# Mutations in a minibinder against succinate dehydrogenase assembly factor 1

A tyrosine on a helical face, surrounded by hydrophobic side chains and bordered by arginines, marks this site on mitochondrial succinate dehydrogenase assembly factor 1 from Trichosporonaceae. The 92-residue minibinder lays a β-sheet across it. All structures here are models, and every effect on binding comes from a computed assessment of the interface rather than from experiment.

Target sequence: MARTGLQKEVIELYRRGVRNAMSKAPDQREAFLIHLRYTFRHPPLTPRDFTAIEHQIRRFRRTLEMLSEPSTQRIGLSDDMRYWWANEVERAHARAAIAEMKKAKAAKEASSEV

Starting binder: DIDITASAEDDPELGISEIDLDVNVDGKDIDIWIFINEDSDIVDIFIAYEEDEEELYLSQILIPESELDEFLDALMEAAKNPEAFKAFLESQ

Folding the sequences together gives this model.
């Protein structure tokens, strides 16, 4: 069915993007990954807007085709992309730190009850 | 009620590892794809499924690699019933 295939298509498309990024020279991999992640997330997708999602997927496919051209070996990042990614990394580490504190608290409480 | 099929692939030439999880919750297929790369400690977790033939749910979660085993353990624990699994996805 066409709609069931869409979720597989989105993942496959993103998978192709990350593999392309990692195929670049080591000093360019991060830039291509950041660009990929940013482009996929901007504009933000909403779950109930199939038309917007399909437009975003088509735009993403065209972008990926361009970035996959053999002549495309370097990419520039805008300040918005750099700032966004720095913020995402910081958020991920903050989430992990909170999870570690919760786990330590739970382990301490389990110990006290024994 | 919940079935999970897992596969993992490594590509050492590209420095990539991938984990693909097909989760079926009461007949609904949920795709979870995990991307790990040698250049960063940040892991991409991608979740996609269609809701009610009209909606596509998409989520990308970024965690440090050090938290991946705990994420997978929590996922497998949540997979023991559909309400727990939905709550797990919502908490991410």
């Amino acid at each position: 069915m066409a709609r069931t295939g869409l979720q597989k298509e989105v993942i496959e498309l993103y998978r192709r993007g990350v593999r392309n990024a990692m195929s670049k020279a080591p000093d360019q991999r991060e830039a291509f990954l950041i660009h990929l992640r940013y482009t996929f997330r901007h504009p933000p997708l909403t779950p109930r807007d199939f038309t917007a999602i399909e437009h975003q997927i088509r735009r993403f496919r065209r972008t990926l085709e361009m970035l996959s051209e053999p002549s495309t070996q370097r990419i520039g990042l805008s300040d918005d992309m750099r700032y966004w990614w720095a913020n995402e990394v910081e958020r991920a580490h903050a989430r992990a730190a909170i999870a570690e504190m919760k786990k330590a608290k739970a382990a301490k409480e389990a110990s006290s009850e024994v | 009620d919940i079935d999970i099929t897992a596969s993992a692939e490594d590509d050492p030439e590209l420095g990539i590892s991938e984990i693909d999880l097909d989760v079926n919750v009461d007949g609904k297929d949920i795709d979870i794809w995990i991307f790990i790369n040698e250049d960063s400690d940040i892991v991409d977790i991608f979740i996609a499924y269609e809701e009610d033939e009209e909606e596509l749910y998409l989520s990308q979660i970024l965690i440090p690699e050090s938290e991946l085993d705990e994420f997978l353990d929590a996922l497998m624990e949540a997979a023991k019933n559909p309400e727990a699994f939905k709550a797990f996805l919502e908490s991410q």

Each variant is built on and compared with the template, the best design up to that point. All mutations are in the binder.

## Q60H

Binder Gln60, on strand 5, hydrogen-bonds to target Tyr14 and Arg41. With histidine here, the modelled interaction gets stronger, and Q60H enters the template. His60 keeps a hydrogen bond to Arg41 and packs against target Phe40. The ring probably helps by combining a polar edge with a flat surface suited to an aromatic neighbour.

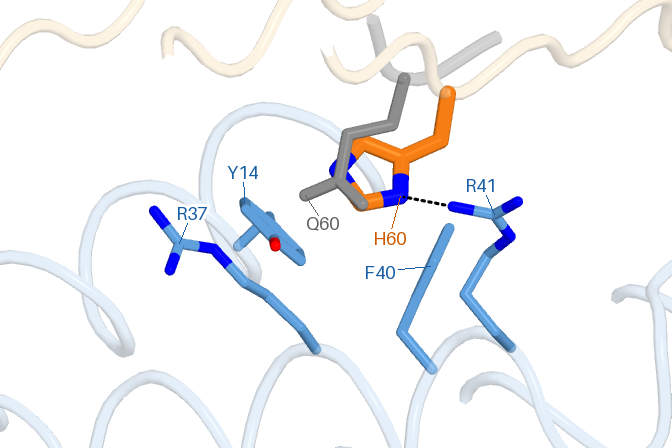
Q60H beside target Tyr14, Arg37, Phe40 and Arg41, with the old side chain gray, the new one orange and target residues blue. Each close-up shows one of several predicted models, with close polar atoms joined by dashes; the text goes by what most predictions agree on, which may be fewer bonds.

## E53L

Binder Glu53 lies in a loop and has no lasting contact with the target. The variant performs about as well in silico, so the template stays. Leu53 reaches target Met1, but a contact with a presumably mobile chain end seems to add little.

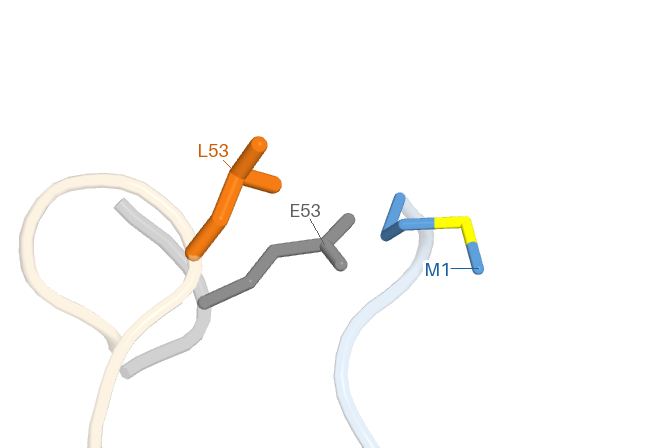
E53L near target Met1, with the old binder superposed on the new pose.

## L14I and D44A

Binder Leu14, in a loop, rests against target Arg19, Met22 and Ser23. Asp44, on strand 4, hydrogen-bonds to target Tyr14 and pairs with Arg37. This variant is expected to be a much weaker binder and is dropped. Ile14 touches only Met22, while Ala44 packs on Tyr14 without either polar interaction. Losing the carboxylate is a plausible cause, although reduced loop packing may contribute.

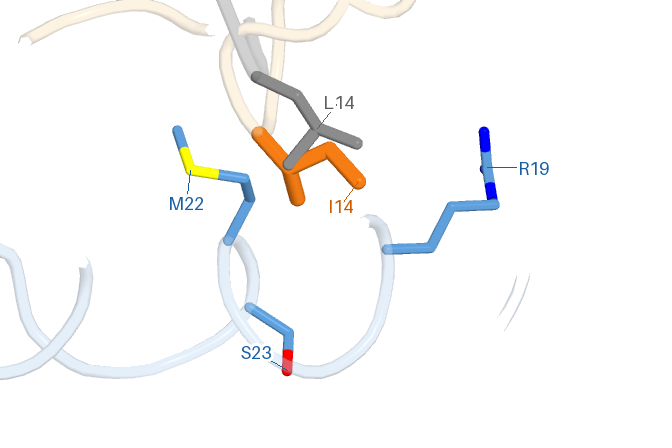
L14I with target Arg19, Met22 and Ser23.

## E18M, D29N and E55D

Binder Glu18, on strand 2, forms salt bridges with target Arg15 and Arg19. Asp29 has no persistent contact, and Glu55 pairs with target Arg48. Predicted binding hardly changes, and none of the mutations is kept. Met18 packs against target Val18 and Arg19, Asn29 makes a backbone hydrogen bond to target Gln7, and Asp55 preserves the Arg48 bridge. Binder Asp20 and Glu9 pick up Arg15 and Arg19, respectively, which may compensate for the missing glutamate.

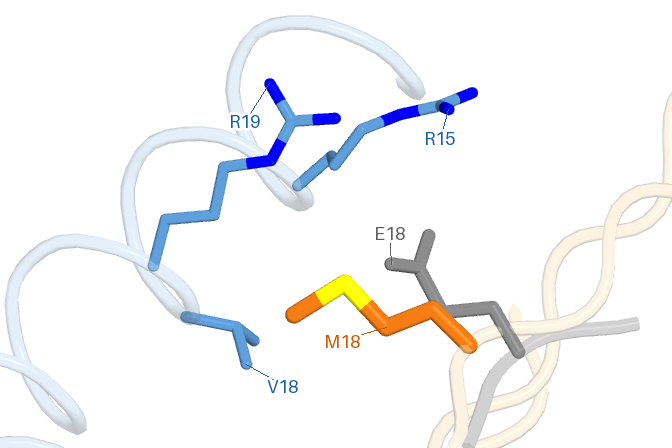
E18M with target Arg15, Val18 and Arg19.

## W33P, A48G and L56I

On strand 3, binder Trp33 contacts target Ile11 and Arg15. Ala48, on strand 4, lies against target Gln7, and Leu56, on strand 5, against Gln7, Phe50 and Ile53. The variant outperforms the template in silico, and all three mutations are carried forward.

Pro33 retains only Ile11, and Gly48 just grazes Gln7. Ile56 packs against target Leu6, Gln7, Arg48 and Phe50, while binder Glu50 gains a hydrogen bond to the backbone of target Gly5. Less bulk may let the sheet settle better against the helix, and isoleucine suits a strand, but the individual effects cannot be separated.

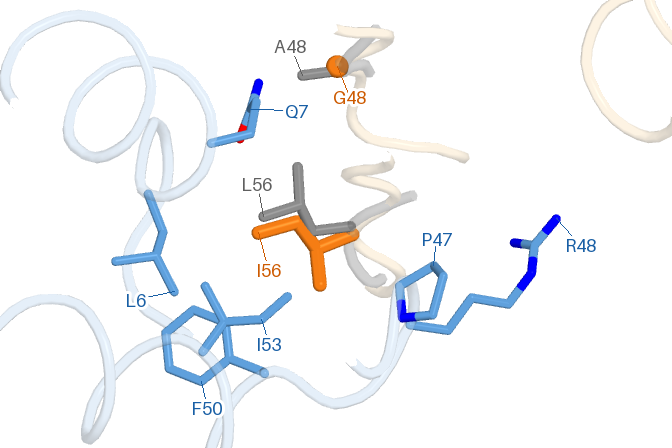
L56I and A48G near target Leu6, Gln7, Pro47, Arg48, Phe50 and Ile53, with the old binder superposed on the new pose.

## E90R

In the template, Glu90 on the binder's second helix forms a salt bridge with target Arg48. Reversing its charge weakens the modelled interaction, and the mutation is discarded. Arg90 finds no stable partner, and the distant bridge from binder Glu38 to target Arg29 also disappears. An acid appears better suited to the neighbourhood of Arg48.

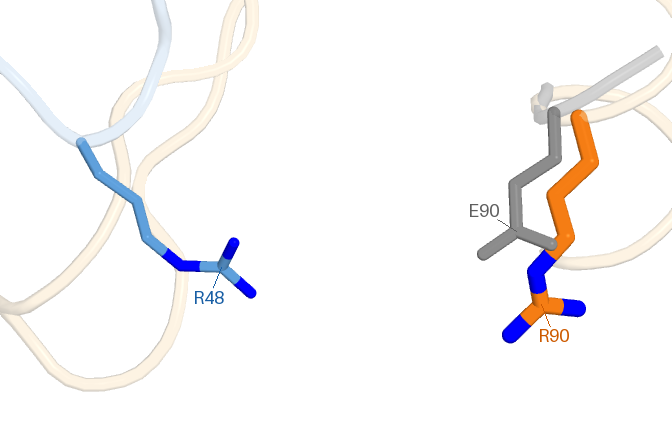
E90R and target Arg48.

## D20Q and P64D

Binder Asp20 only brushes target Arg15, while Pro64, on strand 5, packs against target Ala92, His93 and Ala96. The variant comes out level in silico and is not adopted. Gln20 remains marginal, and Asp64 makes only slight contact with the proline's partners. New salt bridges from binder Glu67 and Glu70 to target Arg95 and Lys103 may offset the lost packing.

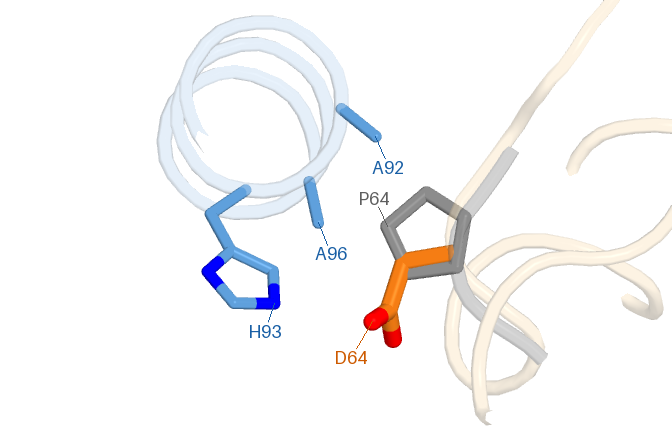
P64D with target Ala92, His93 and Ala96.

## I56F, H60W and P64L

Binder Ile56 contacts target Leu6, Gln7, Arg48 and Phe50. His60 packs against target Tyr14, Phe40 and Arg41, hydrogen-bonding to the last, and Pro64 meets Ala92, His93 and Ala96. The modelled interaction is essentially unchanged, as is the template.

Phe56 adds target Ile53. Trp60 reaches target Leu45 and Ile53 and trades the hydrogen bonds to Arg41 for one to the Phe40 backbone, while Leu64 gives up Ala96. Larger hydrophobic side chains seem to fit, with no net benefit in this combination.

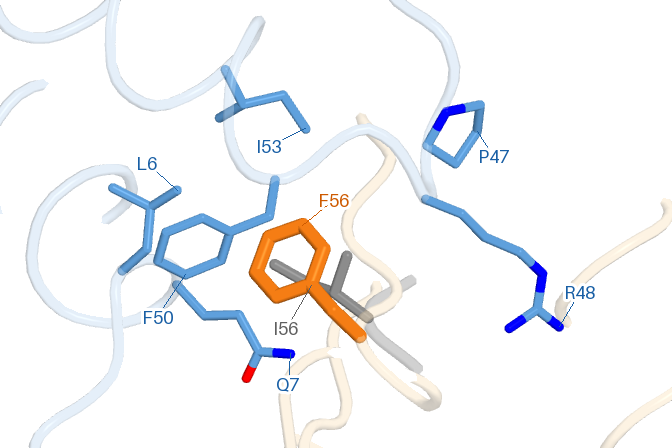
I56F with target Leu6, Gln7, Pro47, Arg48, Phe50 and Ile53.

## P33I, I56D and Y57K

Binder Pro33 touches target Ile11, Ile56 occupies the patch around target Leu6 and Phe50, and Tyr57 lies against target Pro47 and Arg48. The variant underperforms badly in silico and is set aside.

Ile33 still meets Ile11, but Asp56 leaves Leu6 and Phe50, instead contacting target Arg3, Thr4 and Gln7. Lys57 loses the tyrosine's packing and makes a backbone hydrogen bond to Gln7. Binder Leu58 also loses its backbone bond to Pro47. Two charges replacing nonpolar surface probably unseat this part of strand 5.

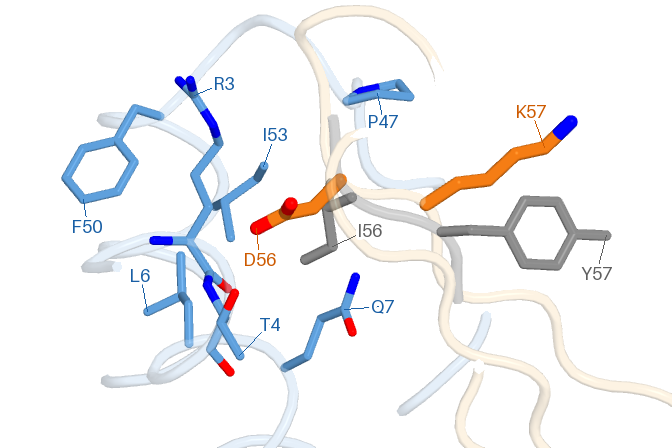
I56D and Y57K with target Arg3, Thr4, Leu6, Gln7, Pro47, Phe50 and Ile53.

## D39E, Y49K and L58A

Binder Asp39, in a loop, packs on target Met22 and pairs with Arg29, while Tyr49 skims target Gln7 and Arg48. Leu58, on strand 5, contacts target Gln7, Val10, Ile11 and Ile53 and bonds backbone to backbone with Pro47. The result is expected to be a weaker binder, so the template stands.

Glu39 loses the salt bridge and approaches the like charge of target Glu30. Lys49 makes a backbone hydrogen bond to Gln7, which Ala58 scarcely reaches. Both repulsion and the vacated hydrophobic patch could explain the decline.

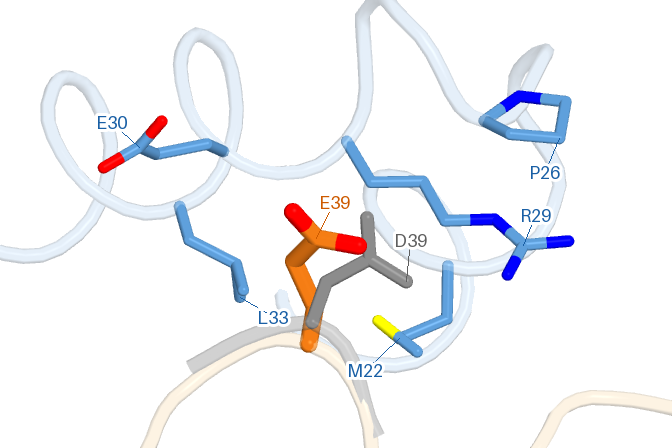
D39E with target Met22, Pro26, Arg29, Glu30 and Leu33.

## F35S, G48Y and H60N

Binder Phe35, on strand 3, packs against target Tyr14 and Arg15. Gly48 sits near target Gln7, and His60 engages Tyr14, Phe40 and Arg41. The modelled interaction gets much weaker, and the variant is rejected.

Ser35 only grazes target Val18, Tyr48 presses against Gln7, and Asn60 keeps just a hydrogen bond to Arg41. Both salt bridges to target Arg29 are lost. Removing two rings from around Tyr14 is a likely cause, though added bulk at position 48 may also interfere.

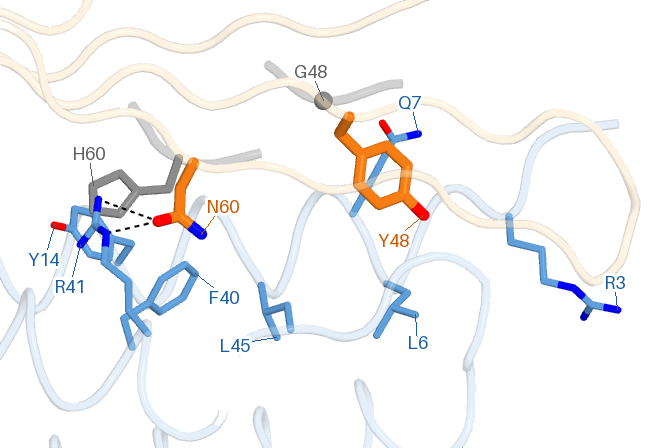
H60N and G48Y with target Arg3, Leu6, Gln7, Tyr14, Phe40, Arg41 and Leu45.

## E18Q

Binder Glu18 packs against target Arg15 and forms a salt bridge with it. The glutamine variant underperforms in silico and is not retained. Gln18 keeps the packing but offers only a neutral hydrogen bond, and contacts with target Arg29 are lost elsewhere. Charge pairing with Arg15 therefore seems useful. In the earlier variant containing E18M, Asp20 supplied a replacement bridge.

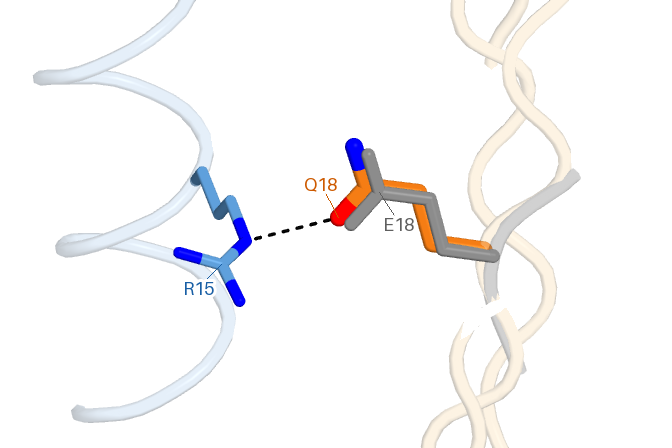
E18Q and target Arg15.

## E18K, F35G and E70K

Binder Glu18 pairs with target Arg15, Phe35 covers target Tyr14 and Arg15, and Glu70, on helix 1, sits near the like charge of target Glu100. A far weaker binder is expected from these mutations, and none is kept.

Lys18 lies against Arg15 with no salt bridge, and Gly35 makes only glancing contact with target Ile11. Lys70 pairs with Glu100 but comes close to target Lys103. That peripheral bridge probably cannot repay the loss of an acid and a ring at Arg15.

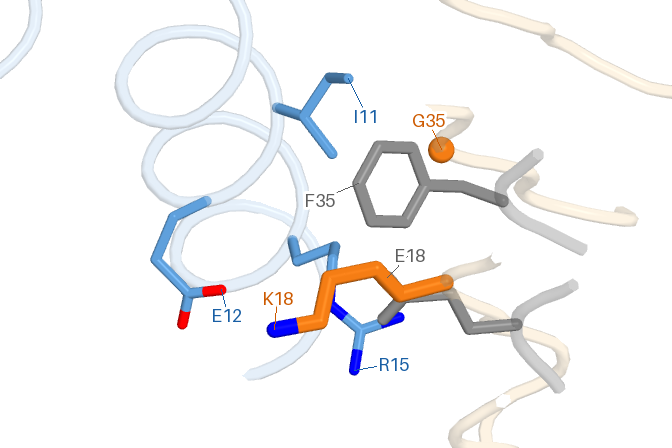
E18K and F35G near target Ile11, Glu12 and Arg15, with the old binder superposed on the new pose.

## L14F and E90D

Binder Leu14 contacts target Met22 and Ser23, and Glu90 pairs with target Arg48. Together the mutations weaken the modelled interaction, leaving the template in place. Phe14 keeps both contacts and adds target Arg19, whereas Asp90 has no consistent partner. Aspartate may be too short to reach Arg48. That agrees with E90R, although a cost from Phe14 cannot be excluded.

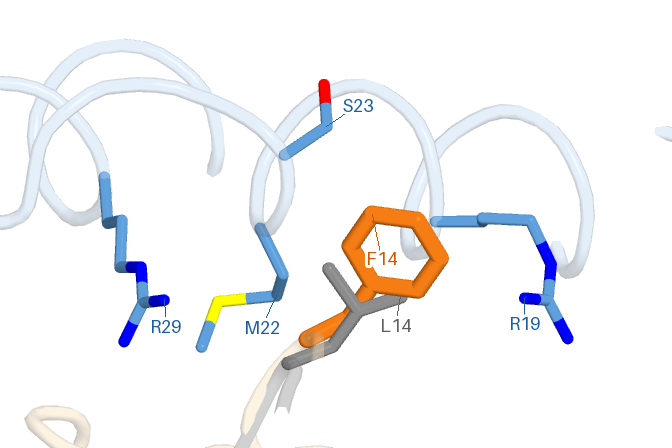
L14F with target Arg19, Met22, Ser23 and Arg29.

## E38P, I56F and Y57E

Binder Glu38, in a loop, forms a salt bridge with target Arg29. Ile56 lies by target Leu6 and Phe50, and Tyr57 by Pro47 and Arg48. In silico, this variant underperforms by a wide margin and goes no further.

Pro38 packs on target Met22 and cannot pair with Arg29. Phe56 makes broad contacts, including target Leu45 and Pro47, while Glu57 has only a backbone hydrogen bond to target Gln7. Because Phe56 was tolerated in another combination, the lost bridge and tyrosine packing are the likelier causes.

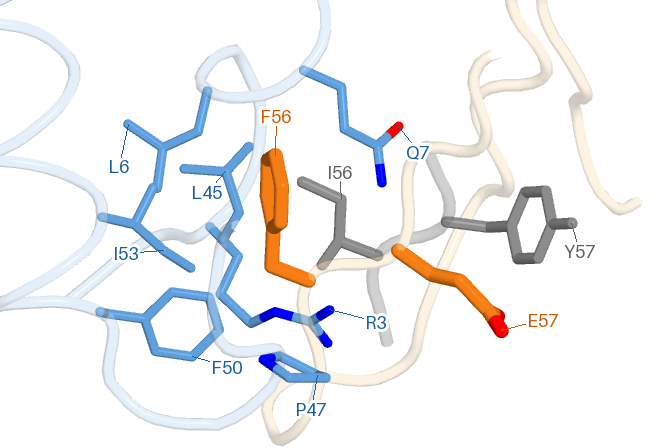
I56F and Y57E with target Arg3, Leu6, Gln7, Leu45, Pro47, Phe50 and Ile53.

## N37E and L58N

Binder Asn37, on strand 3, touches target Met22, and Leu58 packs among target Gln7, Val10, Ile11 and Ile53. The modelled interaction gets substantially weaker, so both mutations are dropped.

Glu37 gains a salt bridge with target Arg37 and packing on Val18 and Leu33. Asn58 hydrogen-bonds to Gln7 and keeps the backbone bond to target Pro47, but loses all three aliphatic partners. As with L58A, this suggests that the patch needs a substantial nonpolar side chain, though neither mutation is tested alone.

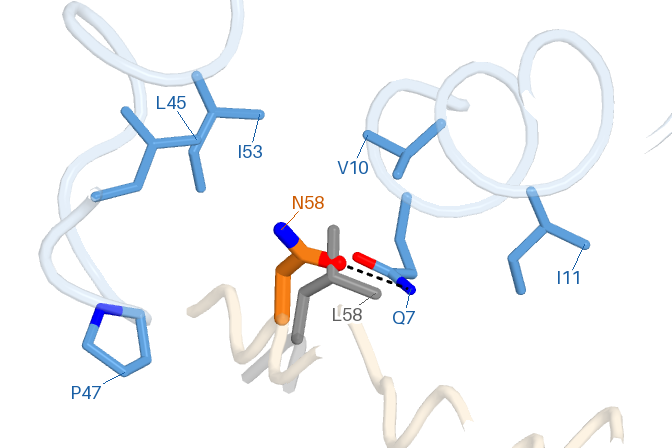
L58N with target Gln7, Val10, Ile11, Leu45, Pro47 and Ile53.

## D44N and P64R

Binder Asp44 hydrogen-bonds to target Tyr14 and pairs with Arg37, while Pro64 rests on target Ala92, His93 and Ala96. The variant is expected to be a much weaker binder and is discarded.

Asn44 keeps its Tyr14 contacts but loses the salt bridge, and Arg64 packs on target Val89 and Ala92. The pose shifts, pulling binder Ile16 and Asn37 off target Met22. Together with the D44A variant, this points to the charge at position 44, although the bulky Arg64 could also drive the shift.

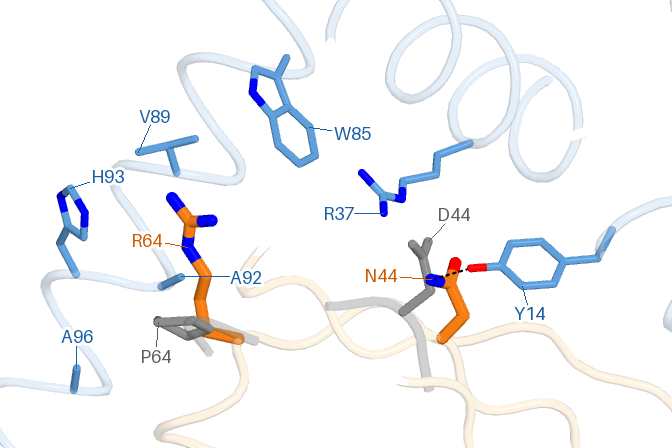
P64R and D44N with target Tyr14, Arg37, Trp85, Val89, Ala92, His93 and Ala96.

## I63L and P64A

On strand 5, binder Ile63 lightly touches target Ala92, and Pro64 packs against Ala92, His93 and Ala96. The variant outperforms the template in silico and replaces it.

Leu63 only brushes target Arg95, and Ala64 contacts Ala92 alone, so direct contacts do not explain the gain. Elsewhere, binder Asp41 hydrogen-bonds to His93, Ile42 packs on target Val89, and Tyr49 hydrogen-bonds to target Arg48. The pair may allow the sheet to adjust its fit.

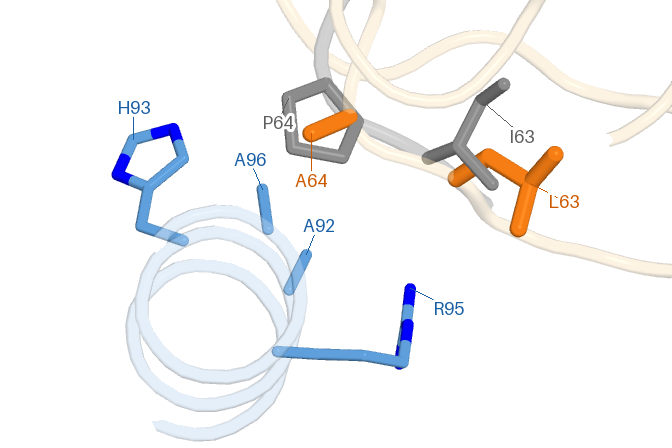
P64A and I63L with target Ala92, His93, Arg95 and Ala96.

## The resulting design

The best design overall carries W33P, A48G, L56I, Q60H, I63L and P64A. It is expected to be a much stronger binder than the starting sequence, and its interface is modelled with confidence.

Final binder: DIDITASAEDDPELGISEIDLDVNVDGKDIDIPIFINEDSDIVDIFIGYEEDEEEIYLSHILLAESELDEFLDALMEAAKNPEAFKAFLESQ

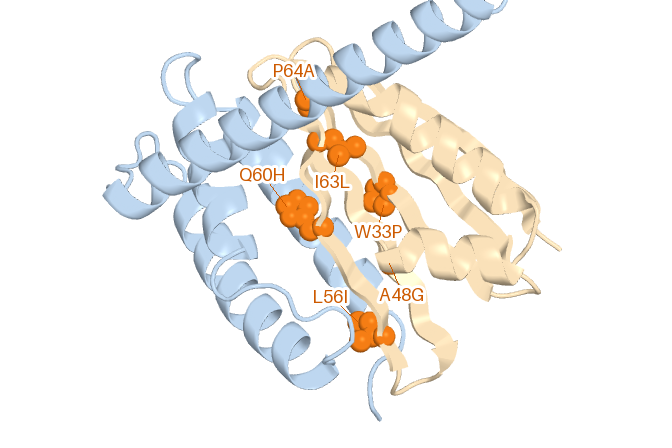
The final complex, with the target pale blue, the binder pale orange and side chains that differ from the start as orange spheres.

## What the predictions favor

The predictions favor a hydrophobic centre on the binder's sheet. Binder Phe35, Phe46 and His60 surround target Tyr14, with histidine also serving Phe40 and Arg41. Binder Ile56 and Leu58 cover target Leu6, Val10, Ile11, Phe50 and Ile53, and Tyr57 lies over Pro47 and Arg48. Compact residues at binder positions 33, 48 and 64 accompany gains, though only in combinations.

Around this centre, the models favor acids that reach the target's arginines: binder Glu18 for Arg15, Glu38 and Asp39 for Arg29, Asp44 for Arg37, and Glu90 for Arg48. Single mutations support this most directly at positions 18 and 90.

The changes to avoid are removing those charges without a replacement, stripping the rings from binder positions 35, 57 or 60, and putting small or polar side chains at 56 or 58. Extra bulk or an added peripheral contact does not reliably strengthen predicted binding.